Substitutions in a minibinder against a bacterial DUF4878 protein

The surface covered by the binder in this run was a mostly helical face of a bacterial DUF4878 domain-containing protein, with a small contribution from a neighbouring loop. Exposed methionine, leucine and valine side chains lay along it, flanked by lysines and glutamates. The binder was a helical miniprotein of 79 residues. All the structures were modelled, so every effect on binding described here is a prediction, not a measurement.

The target sequence was: MKKLLLTIVAFLFVACGGSNPEDIANKFFEGVFKGKVDNVVECFEYNQYTKEVVKGKVSMMVLTASEKAKQHGGFKSVKTKLINKTENTAKATTTLIFKDGTKIDENVSLYNKDGKWFIQM

The starting binder was: MSEDERRLEAARRVFARLPEFVRKFRRLVEEGKMDRLEELIEESGISEEEFLEFERQLAFFVEKEGVEEALEYLRRRYP

In silico complex, binder last:
Amino acid sequence: MKKLLLTIVAFLFVACGGSNPEDIANKFFEGVFKGKVDNVVECFEYNQYTKEVVKGKVSMMVLTASEKAKQHGGFKSVKTKLINKTENTAKATTTLIFKDGTKIDENVSLYNKDGKWFIQM
Amino acid sequence: MSEDERRLEAARRVFARLPEFVRKFRRLVEEGKMDRLEELIEESGISEEEFLEFERQLAFFVEKEGVEEALEYLRRRYP
Repeated sequence: MKKLLLTIVAFLFVACGGSNPEDIANKFFEGVFKGKVDNVVECFEYNQYTKEVVKGKVSMMVLTASEKAKQHGGFKSVKTKLINKTENTAKATTTLIFKDGTKIDENVSLYNKDGKWFIQM
Repeated sequence: MSEDERRLEAARRVFARLPEFVRKFRRLVEEGKMDRLEELIEESGISEEEFLEFERQLAFFVEKEGVEEALEYLRRRYP
């Protein structure tokens, strides 16, 4: 049925196109600790004038995270818990889990623009 | 020489123009003291423009060499 297919596609578009702030926080911290610079850059809003600045900042985050992970036997995983959320803003805590069993909590702020969530610098 | 190799060589030349800064920067990274970066920039007397150029070249170097390889290079070259 054509109507059902359109409804399913529209629902999948909304579900697939709607990143929640927890997914963005996870992507950000996993990208940082796995050295995936381009994935991390995608978590920020940027334009032609700011892209290189964002990429530079991300590279520094990735360098720092590499050394932090080494101090704890390597990076393992992340877990994000939403603290609060409004229509356009969110705060979350991401727990960084390392192979030596260390857990470090990092707070992160996010904002929504046009249905997409970005990390607040 | 490939385009990537030319760009990596350009990055190395930028690092070599700021050897004391690069060494101290690498140590800040290794010690987890990046909150001290502004202080390092002031101490070193490098301009905002010089730092931004270093940052751009470091980003490219990390992208092409990988994080661990970049740190090893800086550690070996700027002990």

The starting design could not be placed on the target with any confidence. Each round made one substitution in the parent, meaning the best design up to that point, and was judged against it.

The first round made E68K, in the binder's fifth helix, and predicted binding improved. The complex now had a credible pose, in which K68 only grazed S66 of the target. So slight a contact does not explain the gain, though replacing an acid with a base may have suited the local electrostatics. K68 was carried forward.

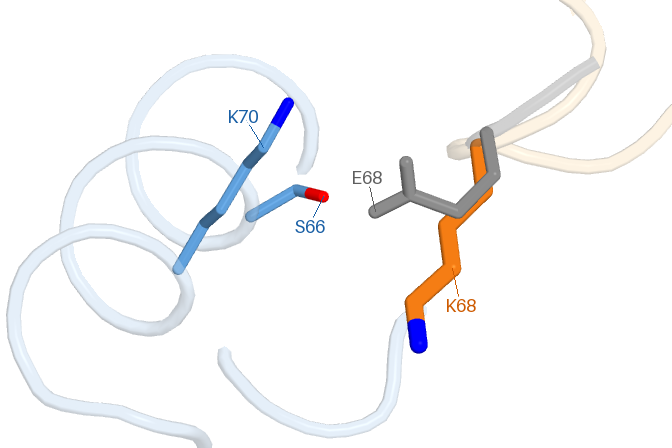
E68K is shown near target S66 and K70, with the old side chain in gray, the new one in orange and target residues in blue. Only one of the repeated predictions is pictured each time, with dashes for its possible hydrogen bonds; the text goes by what most predictions agree on, which may be fewer bonds.

E63I, in the fourth helix, greatly reduced predicted binding. In the parent, binder E63 formed a salt bridge with target K55, and with isoleucine there the model no longer settled on a pose. Isoleucine has nothing to offer a lysine's charge, so that ion pair probably helped to locate the binder. E63 was kept.

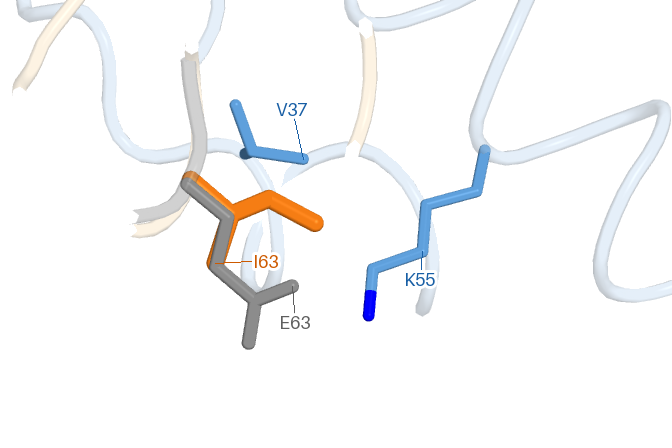
E63I is laid onto the parent's pose, beside target V37 and K55.

With F51L, in the same helix, predicted binding fell sharply. The phenylalanine had rested against target M60, whereas the leucine variant had no reliable placement. Methionine packs well against aromatic rings, and the smaller leucine may have fallen short of it or supported the binder's own helices less well. The parent stood.

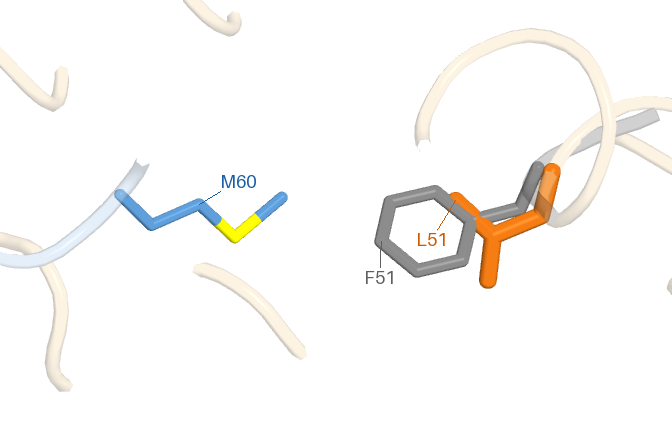
F51L is superimposed on the parent's pose, with target M60.

The next round tried E20R, in the second helix, and left predicted binding essentially unchanged. Neither side chain made a persistent contact with the target, which is presumably why a full charge reversal mattered so little. It was not adopted.

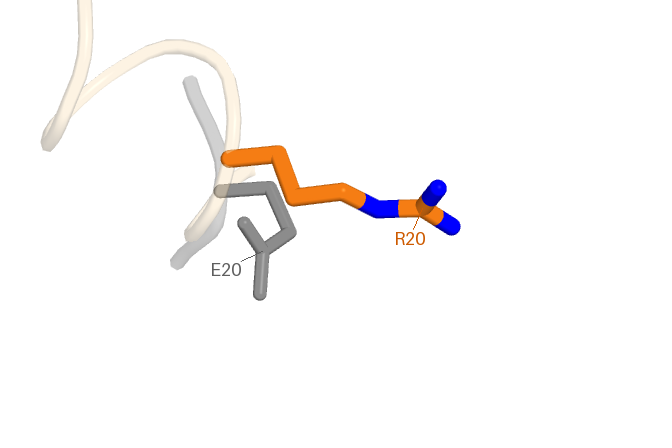
E20R is shown with no target residue close enough to draw.

E55R, back in the fourth helix, improved predicted binding by a large margin. The arginine lay against target G56 and M60, just as the glutamate had. The new contacts appeared elsewhere: binder R56 formed a salt bridge with target E52, and binder V62 packed against S59. A glycine leaves an open patch on a helix, and the long arginine side chain may have covered it better and let the whole binder helix seat more closely. Removing an acid near E52 could also have helped. This design became the parent.

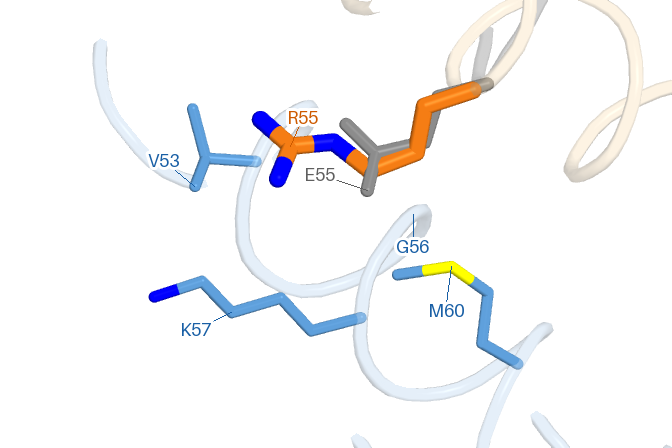
E55R is shown among target V53, G56, K57 and M60.

L71N, in the fifth helix, brought a large improvement in predicted binding. The leucine had simply packed against target L63 and E67. Asparagine kept both contacts and added hydrogen bonds to the backbone of L63 and to E67, while binder E30 stopped packing against E67. The site lies where hydrophobic surface meets charged surface, and a small amide could plausibly satisfy polar groups that leucine merely covered. N71 joined K68 and R55 in the parent.

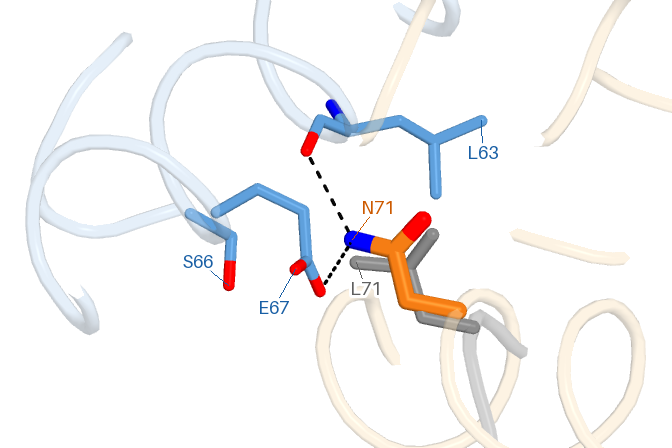
L71N is shown with target L63, S66 and E67.

After E30F, in the second helix, predicted binding was about the same. Binder E30 had sat close to the like charge of target E67 and made a backbone hydrogen bond to Q71. Phenylalanine removed the charge and kept the hydrogen bond, which did not depend on the side chain. The apparent repulsion seems to have cost little, and E30 stayed.

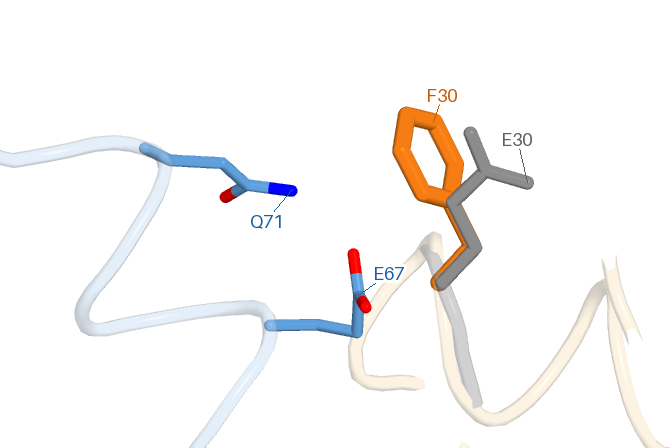
E30F is shown beside target E67 and Q71.

Predicted binding was much reduced by A59M, in the fourth helix. The alanine had only brushed target K55, G56 and S59, and the methionine variant lost its defined pose. Light contacts need not mean spare room: the two helices probably approached too closely here to admit a long side chain. Alanine was retained.

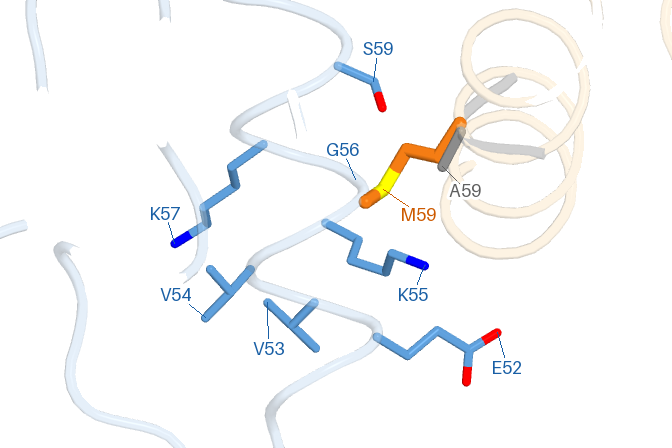
A59M is laid onto the parent's pose, facing the target stretch from E52 to S59.

N71W reduced predicted binding heavily. Tryptophan still packed against target L63 and E67 and still hydrogen bonded to the L63 backbone, but the hydrogen bond to E67 was gone. The rest of the interface shifted too. Binder V29 gained contact with T64 and binder E30 with E67, while M34 came away from T64, L37 from M60 and V67 from G35. The bulky ring likely pushed the binder out of its seat, and the variant was discarded.

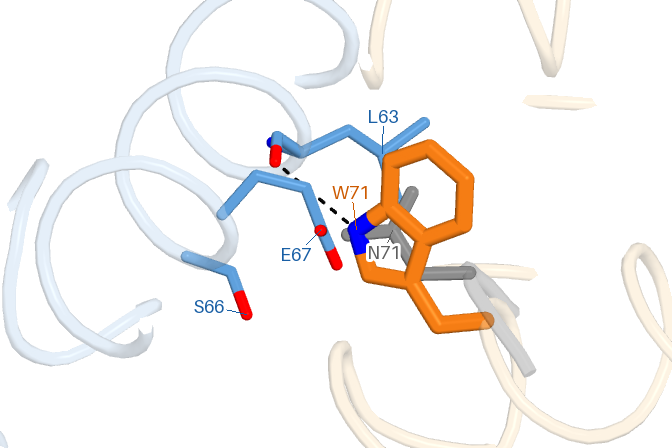
N71W is shown with target L63, S66 and E67.

At the same position, N71Y also lowered predicted binding a great deal. The binder took a different pose, with the tyrosine against target V53 and K57 and the asparagine's contacts with L63 and E67 gone. Leucine, tryptophan and tyrosine were all larger than asparagine and none hydrogen bonded to E67, so small size and that bond may both have mattered. N71 remained.

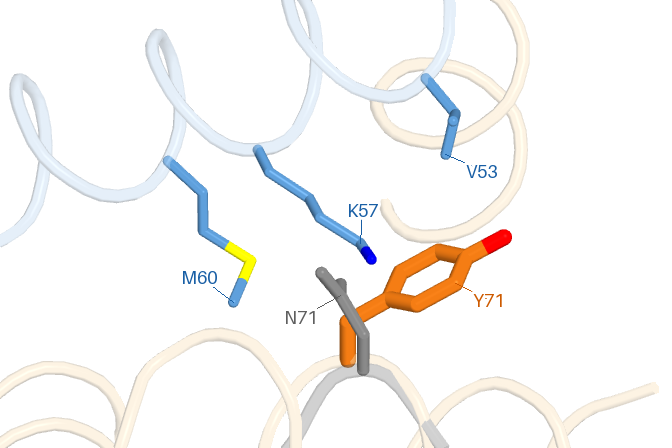
N71Y is shown near target V53, K57 and M60, with the old binder laid onto the new pose.

M34L, in the loop after the second helix, made no appreciable difference to predicted binding. Leucine packed against target M60 and T64 as methionine had, suggesting that either medium-sized aliphatic side chain could fill the space. The parent kept its methionine.

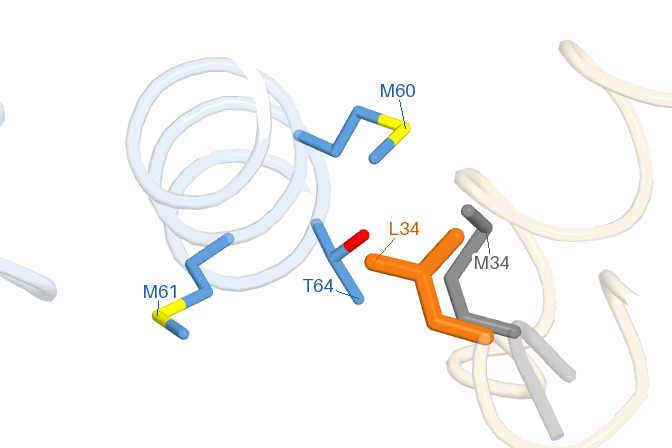
M34L is shown against target M60, M61 and T64.

When the same residue was changed by M34F, predicted binding dropped steeply. Phenylalanine kept the contacts with target M60 and T64 and reached M61 as well, and binder F25 picked up L63. The added contacts do not account for the loss. Since leucine was tolerated, the broad, rigid ring may have fitted poorly or distorted the loop. It was not carried forward.

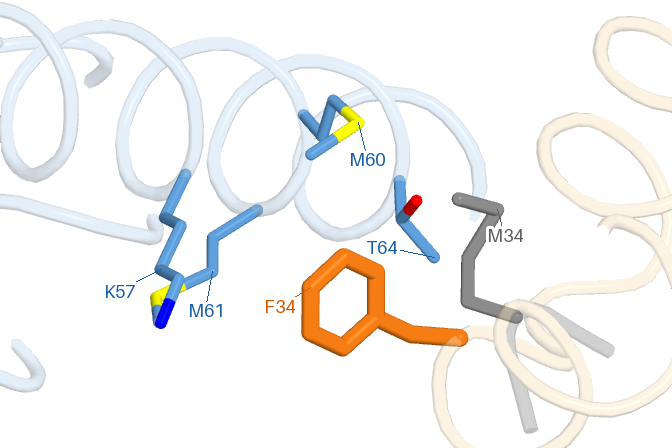
M34F is shown among target K57, M60, M61 and T64.

V29S, in the second helix, caused a large reduction in predicted binding. The valine had packed against target L63, and with serine no dependable pose was found. Binder L58, V62 and V67 also gathered around L63, so a small polar residue probably opened a gap in this hydrophobic cluster. V29 was left in place.

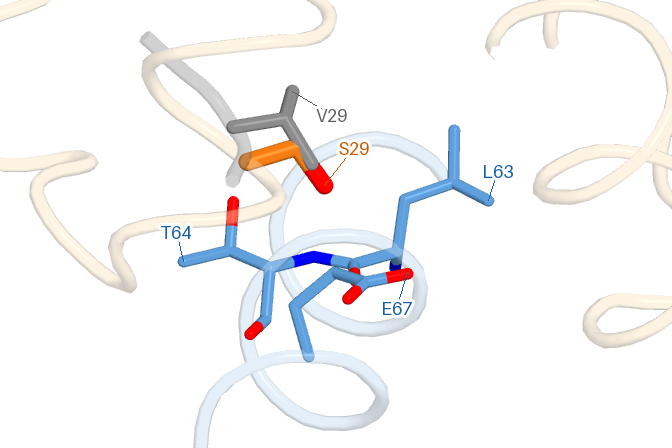
V29S is shown near target L63, T64 and E67.

Predicted binding was also far lower with V67I, in the fifth helix. Isoleucine touched the same target residues as valine, G35, V62 and L63, but the salt bridge between binder E63 and target K55 disappeared. One extra carbon in a snug site may have been enough to lever the neighbouring helix away. The parent was unchanged.

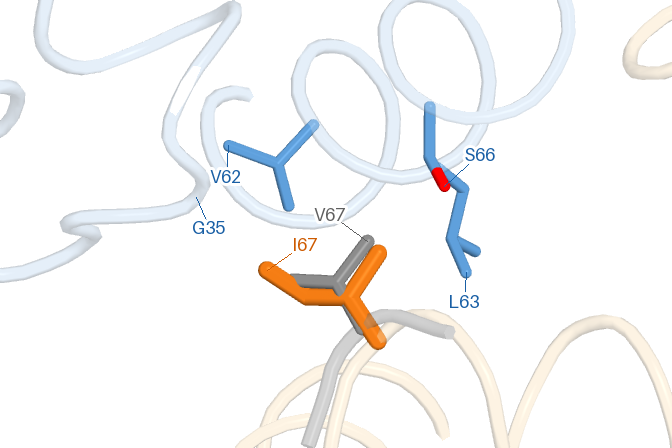
V67I is shown with target G35, V62, L63 and S66.

V62L, in the binder's fourth helix, strongly reduced predicted binding. Leucine kept the valine's contacts with target S59 and L63. Elsewhere binder F51 regained its contact with M60, but N71 lost its hydrogen bond to E67. Here too, a slightly larger side chain seems to have tilted the binder at the expense of a polar contact, and valine was retained.

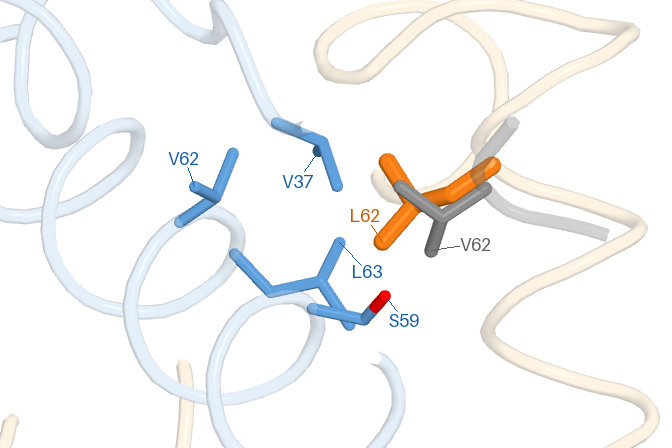
V62L is shown with target V37, S59, V62 and L63.

R56Y, in the same helix, left predicted binding roughly where it was. The arginine had both packed against target E52 and formed a salt bridge with it, and tyrosine kept only the packing. Either the ring compensated or the bridge contributed little, which makes that bridge a doubtful sole explanation for the earlier gain from E55R. R56 stayed.

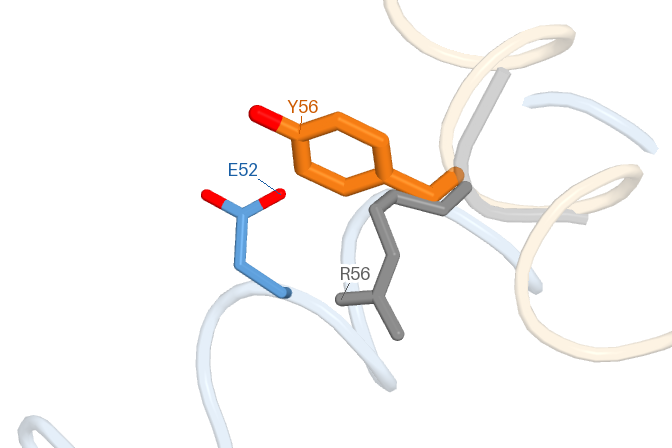
R56Y is shown beside target E52.

The best design overall carried E55R, E68K and L71N. Its predicted binding was greatly improved over the start, and its interface was modelled with confidence.

Its sequence was: MSEDERRLEAARRVFARLPEFVRKFRRLVEEGKMDRLEELIEESGISEEEFLEFRRQLAFFVEKEGVKEANEYLRRRYP

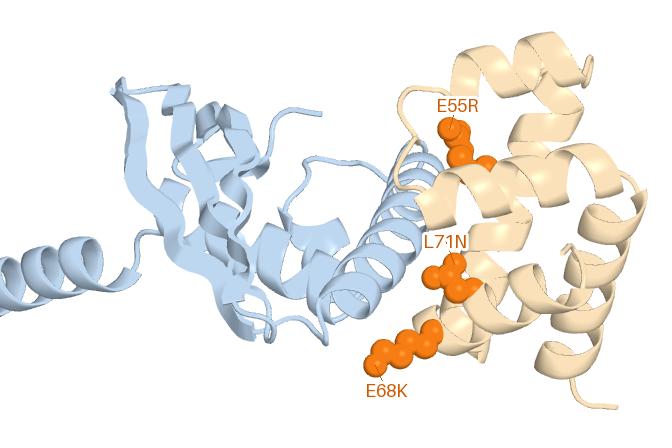
The whole final complex is shown with the target in pale blue, the binder in pale orange and the side chains that differ from the start as orange spheres.

On this target, the predictions favored closely fitted hydrophobic packing around M60 and L63. Binder F25, M34, L37 and R55 covered M60, while V29, L58, V62 and V67 surrounded L63. Size mattered throughout: valine was preferred at binder positions 29, 62 and 67, alanine at 59, and methionine or leucine at 34. Phenylalanine was favored at 51, although it had no steady target contact in the final model. Around this core, the models favored an acid at binder position 63 to meet target K55, arginine at 55 over target G56, lysine at 68, and a small amide at 71 to hydrogen bond with target E67 and the L63 backbone. Binder positions 20, 30 and 56 tolerated the substitutions tried. The changes to avoid, by these predictions, were added bulk at 59, 62 or 67, aromatic rings at 34 or 71, a small polar residue at 29, and loss of the acid facing K55.